The starting design was a nanobody that sat with all three CDR loops against an HTH bat-type domain-containing protein from Halobacteria.

Target sequence, possibly a single domain of the protein: MFGSTDAGVGRIYSVTPMPHAELTLTIPEEIWIGDVSRAYDDATFRILSALPGEDAGVGLAEITSDDLPAVLRDIENRESVTTLEILSHRDDSALVQFETSMPLLLFPVQGSGVPLEMPFTLSDGEAVWEISAPQERLSELGEQLEEFGISFSVDRIQQHLETEQVLTESQLELVQEAIDAGYYDTPRECSLTDLADRVGIAKSTCSETLHRAEEQILKQFVSDHPAR

Starting nanobody: EVQLVESGGGLVQAGGSLGLSCSASGLTFPVLIMGWYRQAPGKQREFVARIPDFGKTNYADTVKGRFTISRDNAKNTVYLQMNSLKPEDTAVYYCSSLVSNMERYWGQGTLVTVSS

Every structure and binding outcome described here was predicted by computation, and none was measured. Residues are numbered sequentially along each chain, without an antibody numbering scheme.

The binder's Leu32 and Met102 lay against two helical target residues, Phe107 and Phe148, and its Ile33, Pro52 and Leu98 also met Phe148. Binder Phe54 reached a loop patch that included Ile31 and the target's own Met102. The target's acidic Glu147 touched binder Arg50 and formed a salt bridge with binder Arg104. This nanobody was the initial template, the best design so far on which replacements were made.

The first design combined P30R, P52I and L98K, and was predicted to bind better. Binder Pro30 had made no lasting contact, whereas Arg30 hydrogen-bonded to the backbone of target Ser101. Ile52 lay against target Phe148, as proline had. Lys98 kept leucine's contact with that ring and added a hydrogen bond to target Gln144 and a salt bridge to Glu147.

Lysine plausibly suited this spot because its hydrocarbon stem can cover a ring while its charged tip reaches polar neighbours, although the gain could not be assigned to any one replacement. This design became the template.

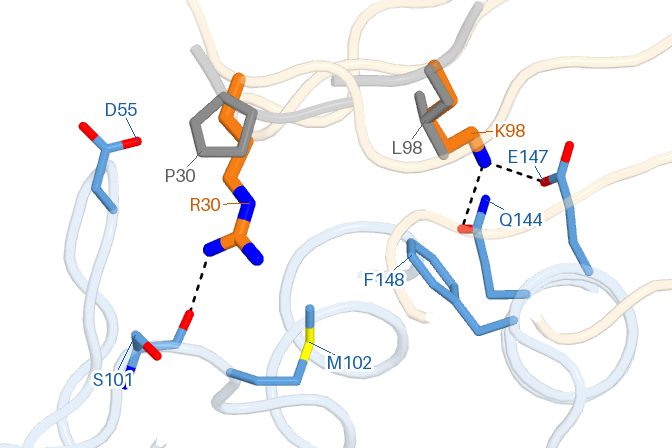
L98K and P30R, with old side chains in gray, new ones in orange and target residues in blue, including Ser101, Gln144, Glu147 and Phe148. In every panel, a dashed line is a polar contact in that particular model; only those that persist from model to model count as bonds in the text.

With T57K, the nanobody was predicted to bind about as well as the template. Neither threonine nor lysine at this CDR2 position held a contact with the target, so the added charge apparently had no partner. A hydrogen bond from binder Ser100 to the backbone of target Glu54 disappeared at no evident cost. The template was kept.

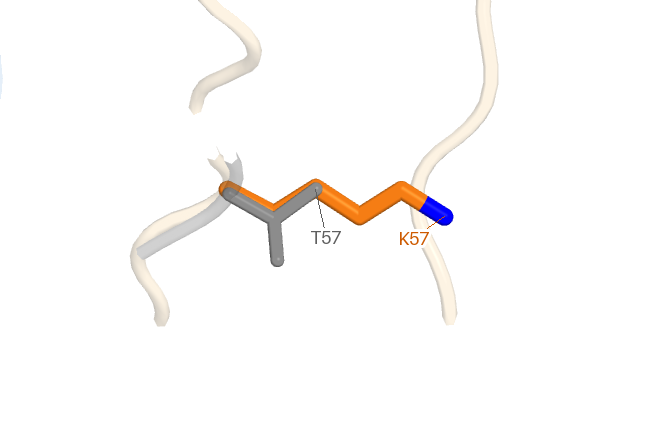
T57K, with no target residue near enough to be drawn.

The design carrying R50D in CDR2 was predicted to bind far worse. Arginine had rested against target Glu147, and aspartate put a negative charge beside that same carboxylate. Repulsion, together with the loss of a favourable positive neighbour, was the likely cause. Binder Asp53 also lost its contact with target Met102.

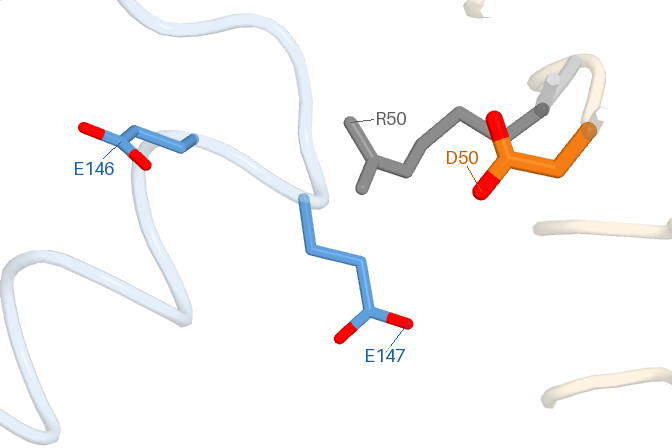
R50D beside target Glu146 and Glu147.

V99T, in CDR3, gave a design that was predicted to bind better. Threonine resembles valine in shape but has a hydroxyl in place of one methyl group. Neither residue consistently touched the target, and some contacts elsewhere with target Glu54 and Met102 fell away, so the contacts did not explain the gain. Thr99 was carried into the template.

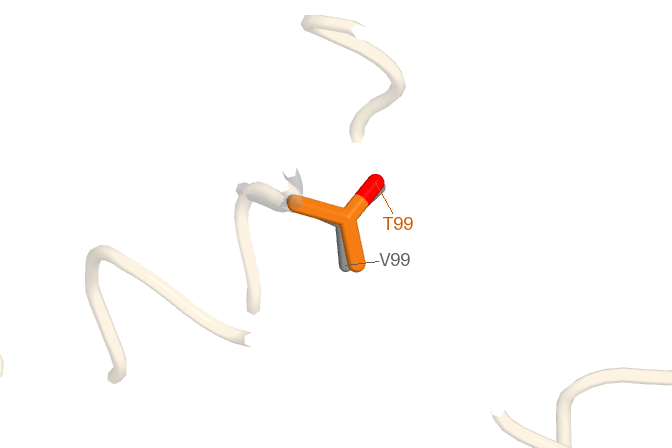
V99T, with no target residue within drawing distance.

A design with D53E, N58I and R104S was predicted to bind better than this new template. Binder Asp53 had only grazed target Met102, while the longer Glu53 settled against it. Ile58 brushed target Glu146, Glu147 and Gly149, where asparagine had had no stable partner. Ser104 gave up arginine's salt bridge to Glu147, and binder Arg30 gained a hydrogen bond to the backbone of target Asp55.

The lost bridge may have been affordable because binder Arg50 and Lys98 still attended Glu147. All three replacements entered the template, their separate effects unknown.

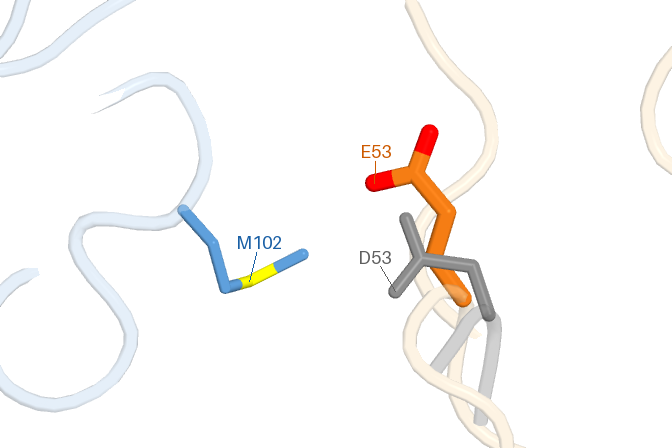
D53E next to target Met102.

S100F left predicted binding essentially unchanged. In CDR3, serine had skimmed target Glu54 and Gln110, whereas phenylalanine lay across Glu54, Asp55, Ala56, Pro103 and Phe107. Binder Arg30 gained a salt bridge to target Asp55, but Lys98 lost its hydrogen bond to target Gln144, and binder Met102 left target Gly111. Gains and losses may have cancelled, a reminder that broader contact need not improve a design. The template kept Ser100.

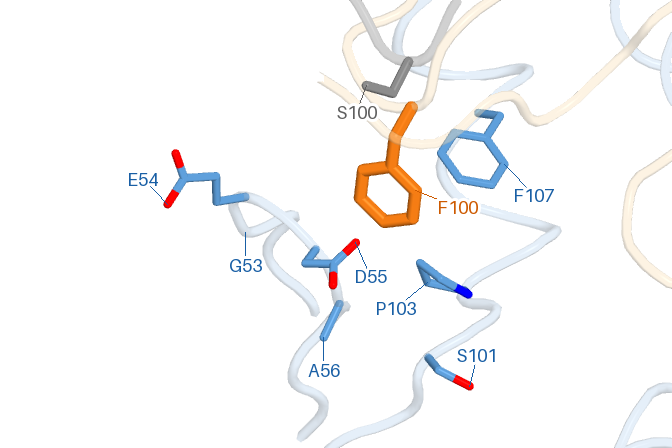
S100F among target residues including Glu54, Asp55, Ala56, Pro103 and Phe107.

When I52L, E53D and K98L were made together, the nanobody was predicted to bind worse. Binder residue 52 traded target Phe148 for Met102, which the shortened Asp53 now scarcely reached. Leu98 contacted target Phe107 and Phe148 but could not reproduce lysine's bonds to Gln144 and Glu147. Binder Arg50 formed a salt bridge with Glu147, apparently too little to offset the combined losses.

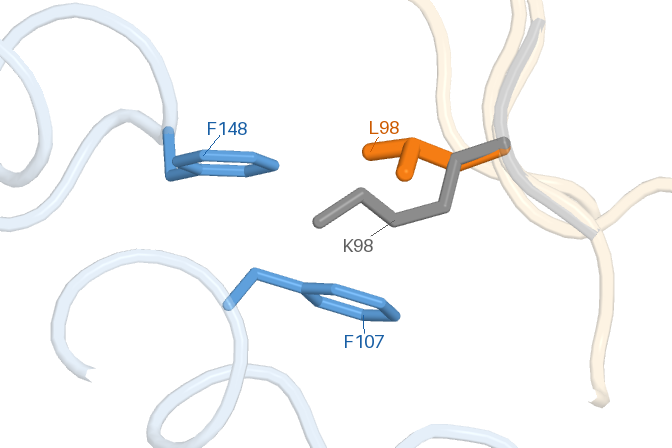
K98L with target Phe107 and Phe148, the old binder laid onto the new pose.

The combination of F29S, I52F and K98I was predicted to bind far worse. Ser29 lost phenylalanine's faint contact with target Glu54, and the bulky Phe52 touched target Met102 and Leu104 as well as Phe148. Ile98, like leucine, met both target phenylalanines without lysine's polar bonds. The binder shifted, separating its Leu32 from target Phe148 and its Ile33 from Glu147. Added bulk and a missing charge could both have contributed.

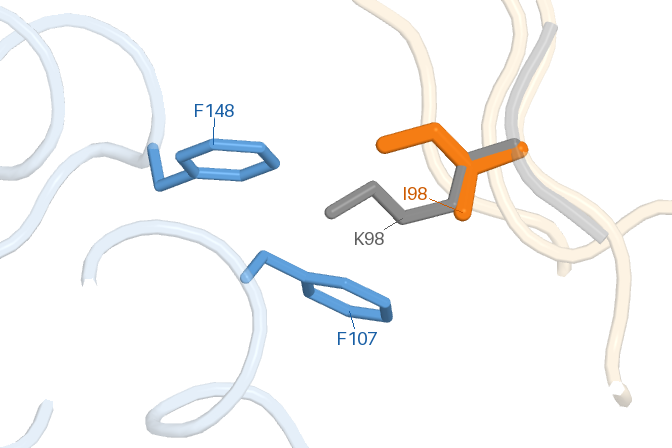
K98I near target Phe107 and Phe148, with the old binder superimposed on the new pose.

With R50M alone, the design was predicted to bind far worse. Methionine lay against target Glu147 just as arginine had, so the contacts by themselves did not account for the drop. Read alongside R50D, the result suggested that the positive charge mattered: a long neutral side chain can fill similar space, but it offers a carboxylate little attraction.

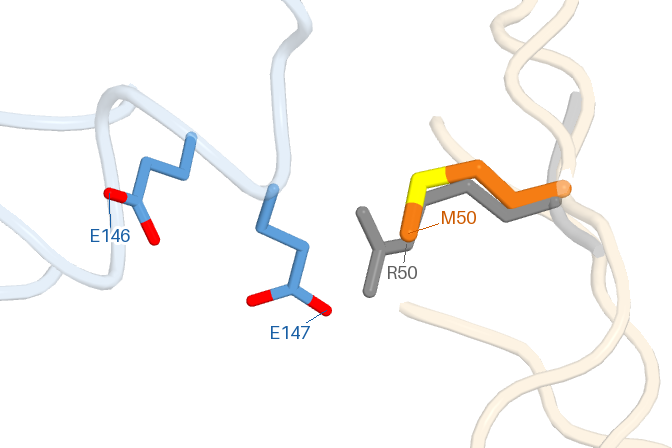
R50M alongside target Glu146 and Glu147.

Another design joined L32V, R50M and I52V, and it was predicted to bind far worse. No reliable placement on the target emerged, so its contacts could not be read. In the template, Leu32 had touched target Phe107 and Phe148, and Ile52 had touched Phe148. The shorter valines may have covered these rings less well, but R50M had already caused a large loss by itself.

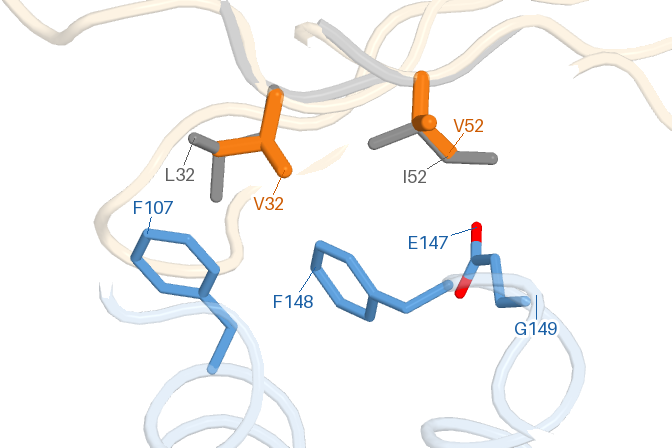
I52V and L32V laid onto the earlier design's pose, with target Phe107, Glu147, Phe148 and Gly149.

F29W, R50Y and I52F together yielded a nanobody predicted to bind far worse. It adopted a different pose. Trp29, like phenylalanine, only grazed target Glu54. Tyr50 lacked arginine's contact with target Glu147, instead touching Leu104 and Phe148 and hydrogen-bonding to the latter's backbone. Binder residue 52 moved from target Phe148 to Ile31 and Met102. The new rings found partners, but seemingly at the expense of a more favourable arrangement.

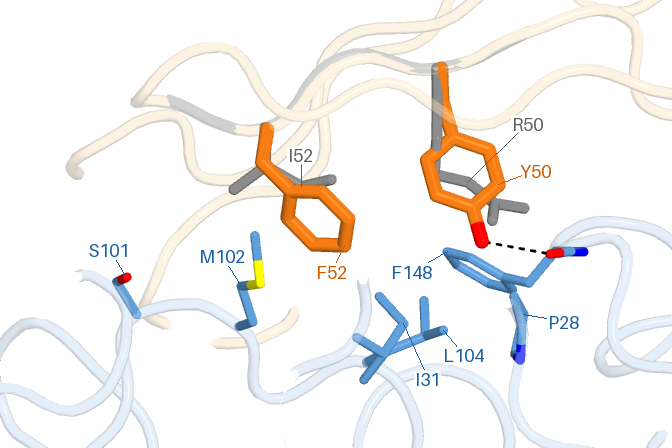
I52F and R50Y with target residues including Ile31, Met102, Leu104 and Phe148, the old binder overlaid on the new pose.

The design bearing R50K, F54Q and I58M was predicted to bind far worse. Lys50 stayed against target Glu147 and hydrogen-bonded to its backbone, while Met58 rested on Gly149, which isoleucine had only brushed. Binder Phe54 had spanned target Pro28, Ile31, Met102 and Leu104, but glutamine retained only Ile31 and Met102.

A polar amide was probably a poor match for this hydrophobic patch. Lysine may also have been an imperfect substitute for arginine despite sharing its charge, and this design could not separate those possibilities.

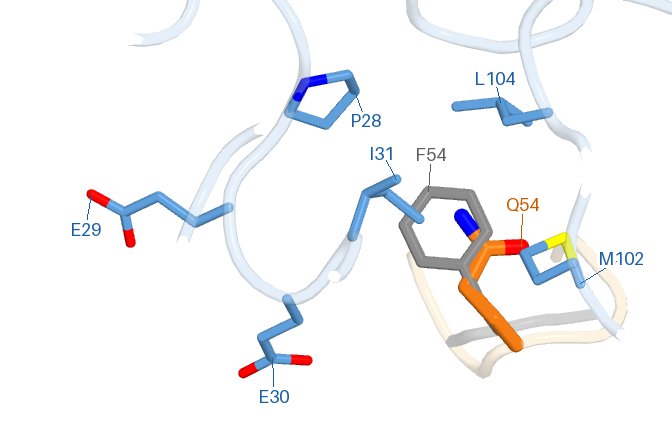
F54Q with target residues including Pro28, Ile31, Met102 and Leu104.

After I52P, E53D and K98L, the nanobody was predicted to bind far worse, and it could not be placed with confidence. The replaced side chains had contacted target Phe148, Met102, Gln144 and Glu147. All three replacements restored starting residues, but the starting design had also had Arg104 to bridge to Glu147. Lacking both that arginine and Lys98 may have been costly, since a residue's value depends on its neighbours.

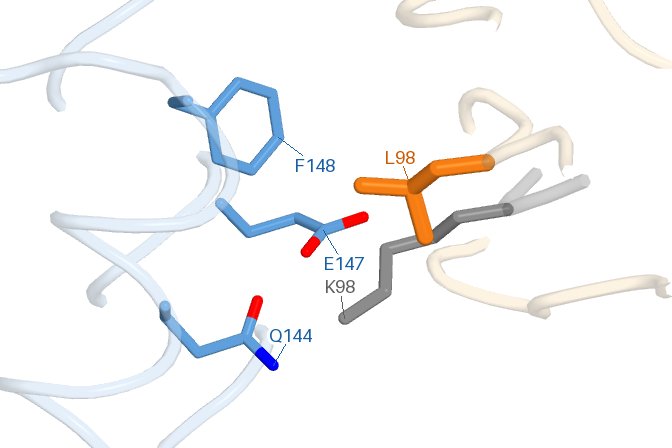
K98L with target Gln144, Glu147 and Phe148.

On its own, I52F produced a design predicted to bind worse. Phenylalanine kept isoleucine's contact with target Phe148 and added Glu147 and Gly149, but nearby binder Phe54 lost hold of target Pro28 and Leu104. The larger ring probably disturbed the seating of CDR2, gaining contact locally at a neighbour's expense. The template kept Ile52.

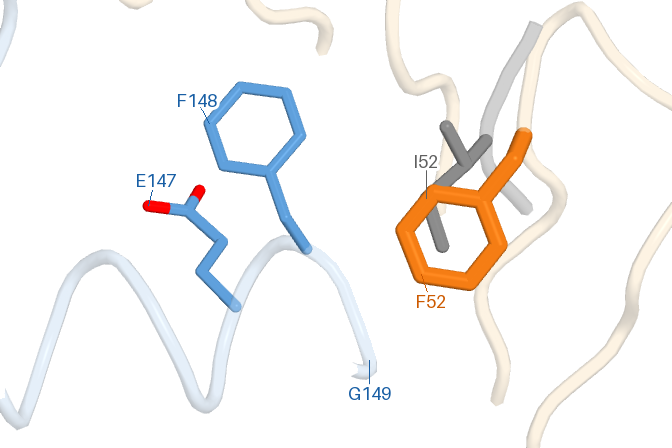
I52F beside target Glu147, Phe148 and Gly149.

The best design overall was therefore the template carrying P30R, P52I, D53E, N58I, L98K, V99T and R104S. It was predicted to bind far better than the starting nanobody, with a confidently modelled interface.

Its sequence: EVQLVESGGGLVQAGGSLGLSCSASGLTFRVLIMGWYRQAPGKQREFVARIIEFGKTIYADTVKGRFTISRDNAKNTVYLQMNSLKPEDTAVYYCSSKTSNMESYWGQGTLVTVSS

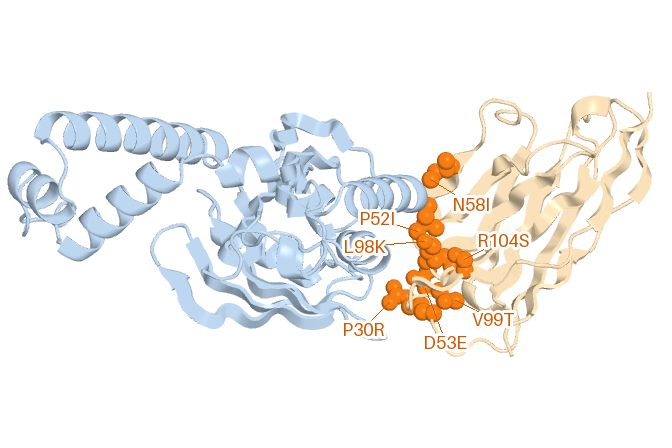
The whole final complex, with the target in pale blue, the binder in pale orange and side chains that differ from the start as orange spheres.

Taken together, the predictions favoured a binder that covered the target's Phe107 and Phe148 while placing positive charge beside Glu147. Binder Leu32, Ile33, Ile52 and Met102 supplied the hydrophobic cover, and Arg50 and Lys98 supplied the charge. The evidence was firmest for Arg50, which was replaced in isolation. Support from combined replacements extended to Lys98, to an aromatic Phe54 on the target's hydrophobic patch around Ile31, to Glu53 reaching target Met102, and to Arg30 donating hydrogen bonds to the target backbone. Thr99 was also favoured, though it made no lasting contact.

The predictions argued against an acidic or neutral side chain at binder position 50 and a bulky ring at 52, and less directly against a purely hydrophobic residue at 98 or a polar one at 54. They favoured side chains matched in charge and size to this surface over those that merely touched more of it.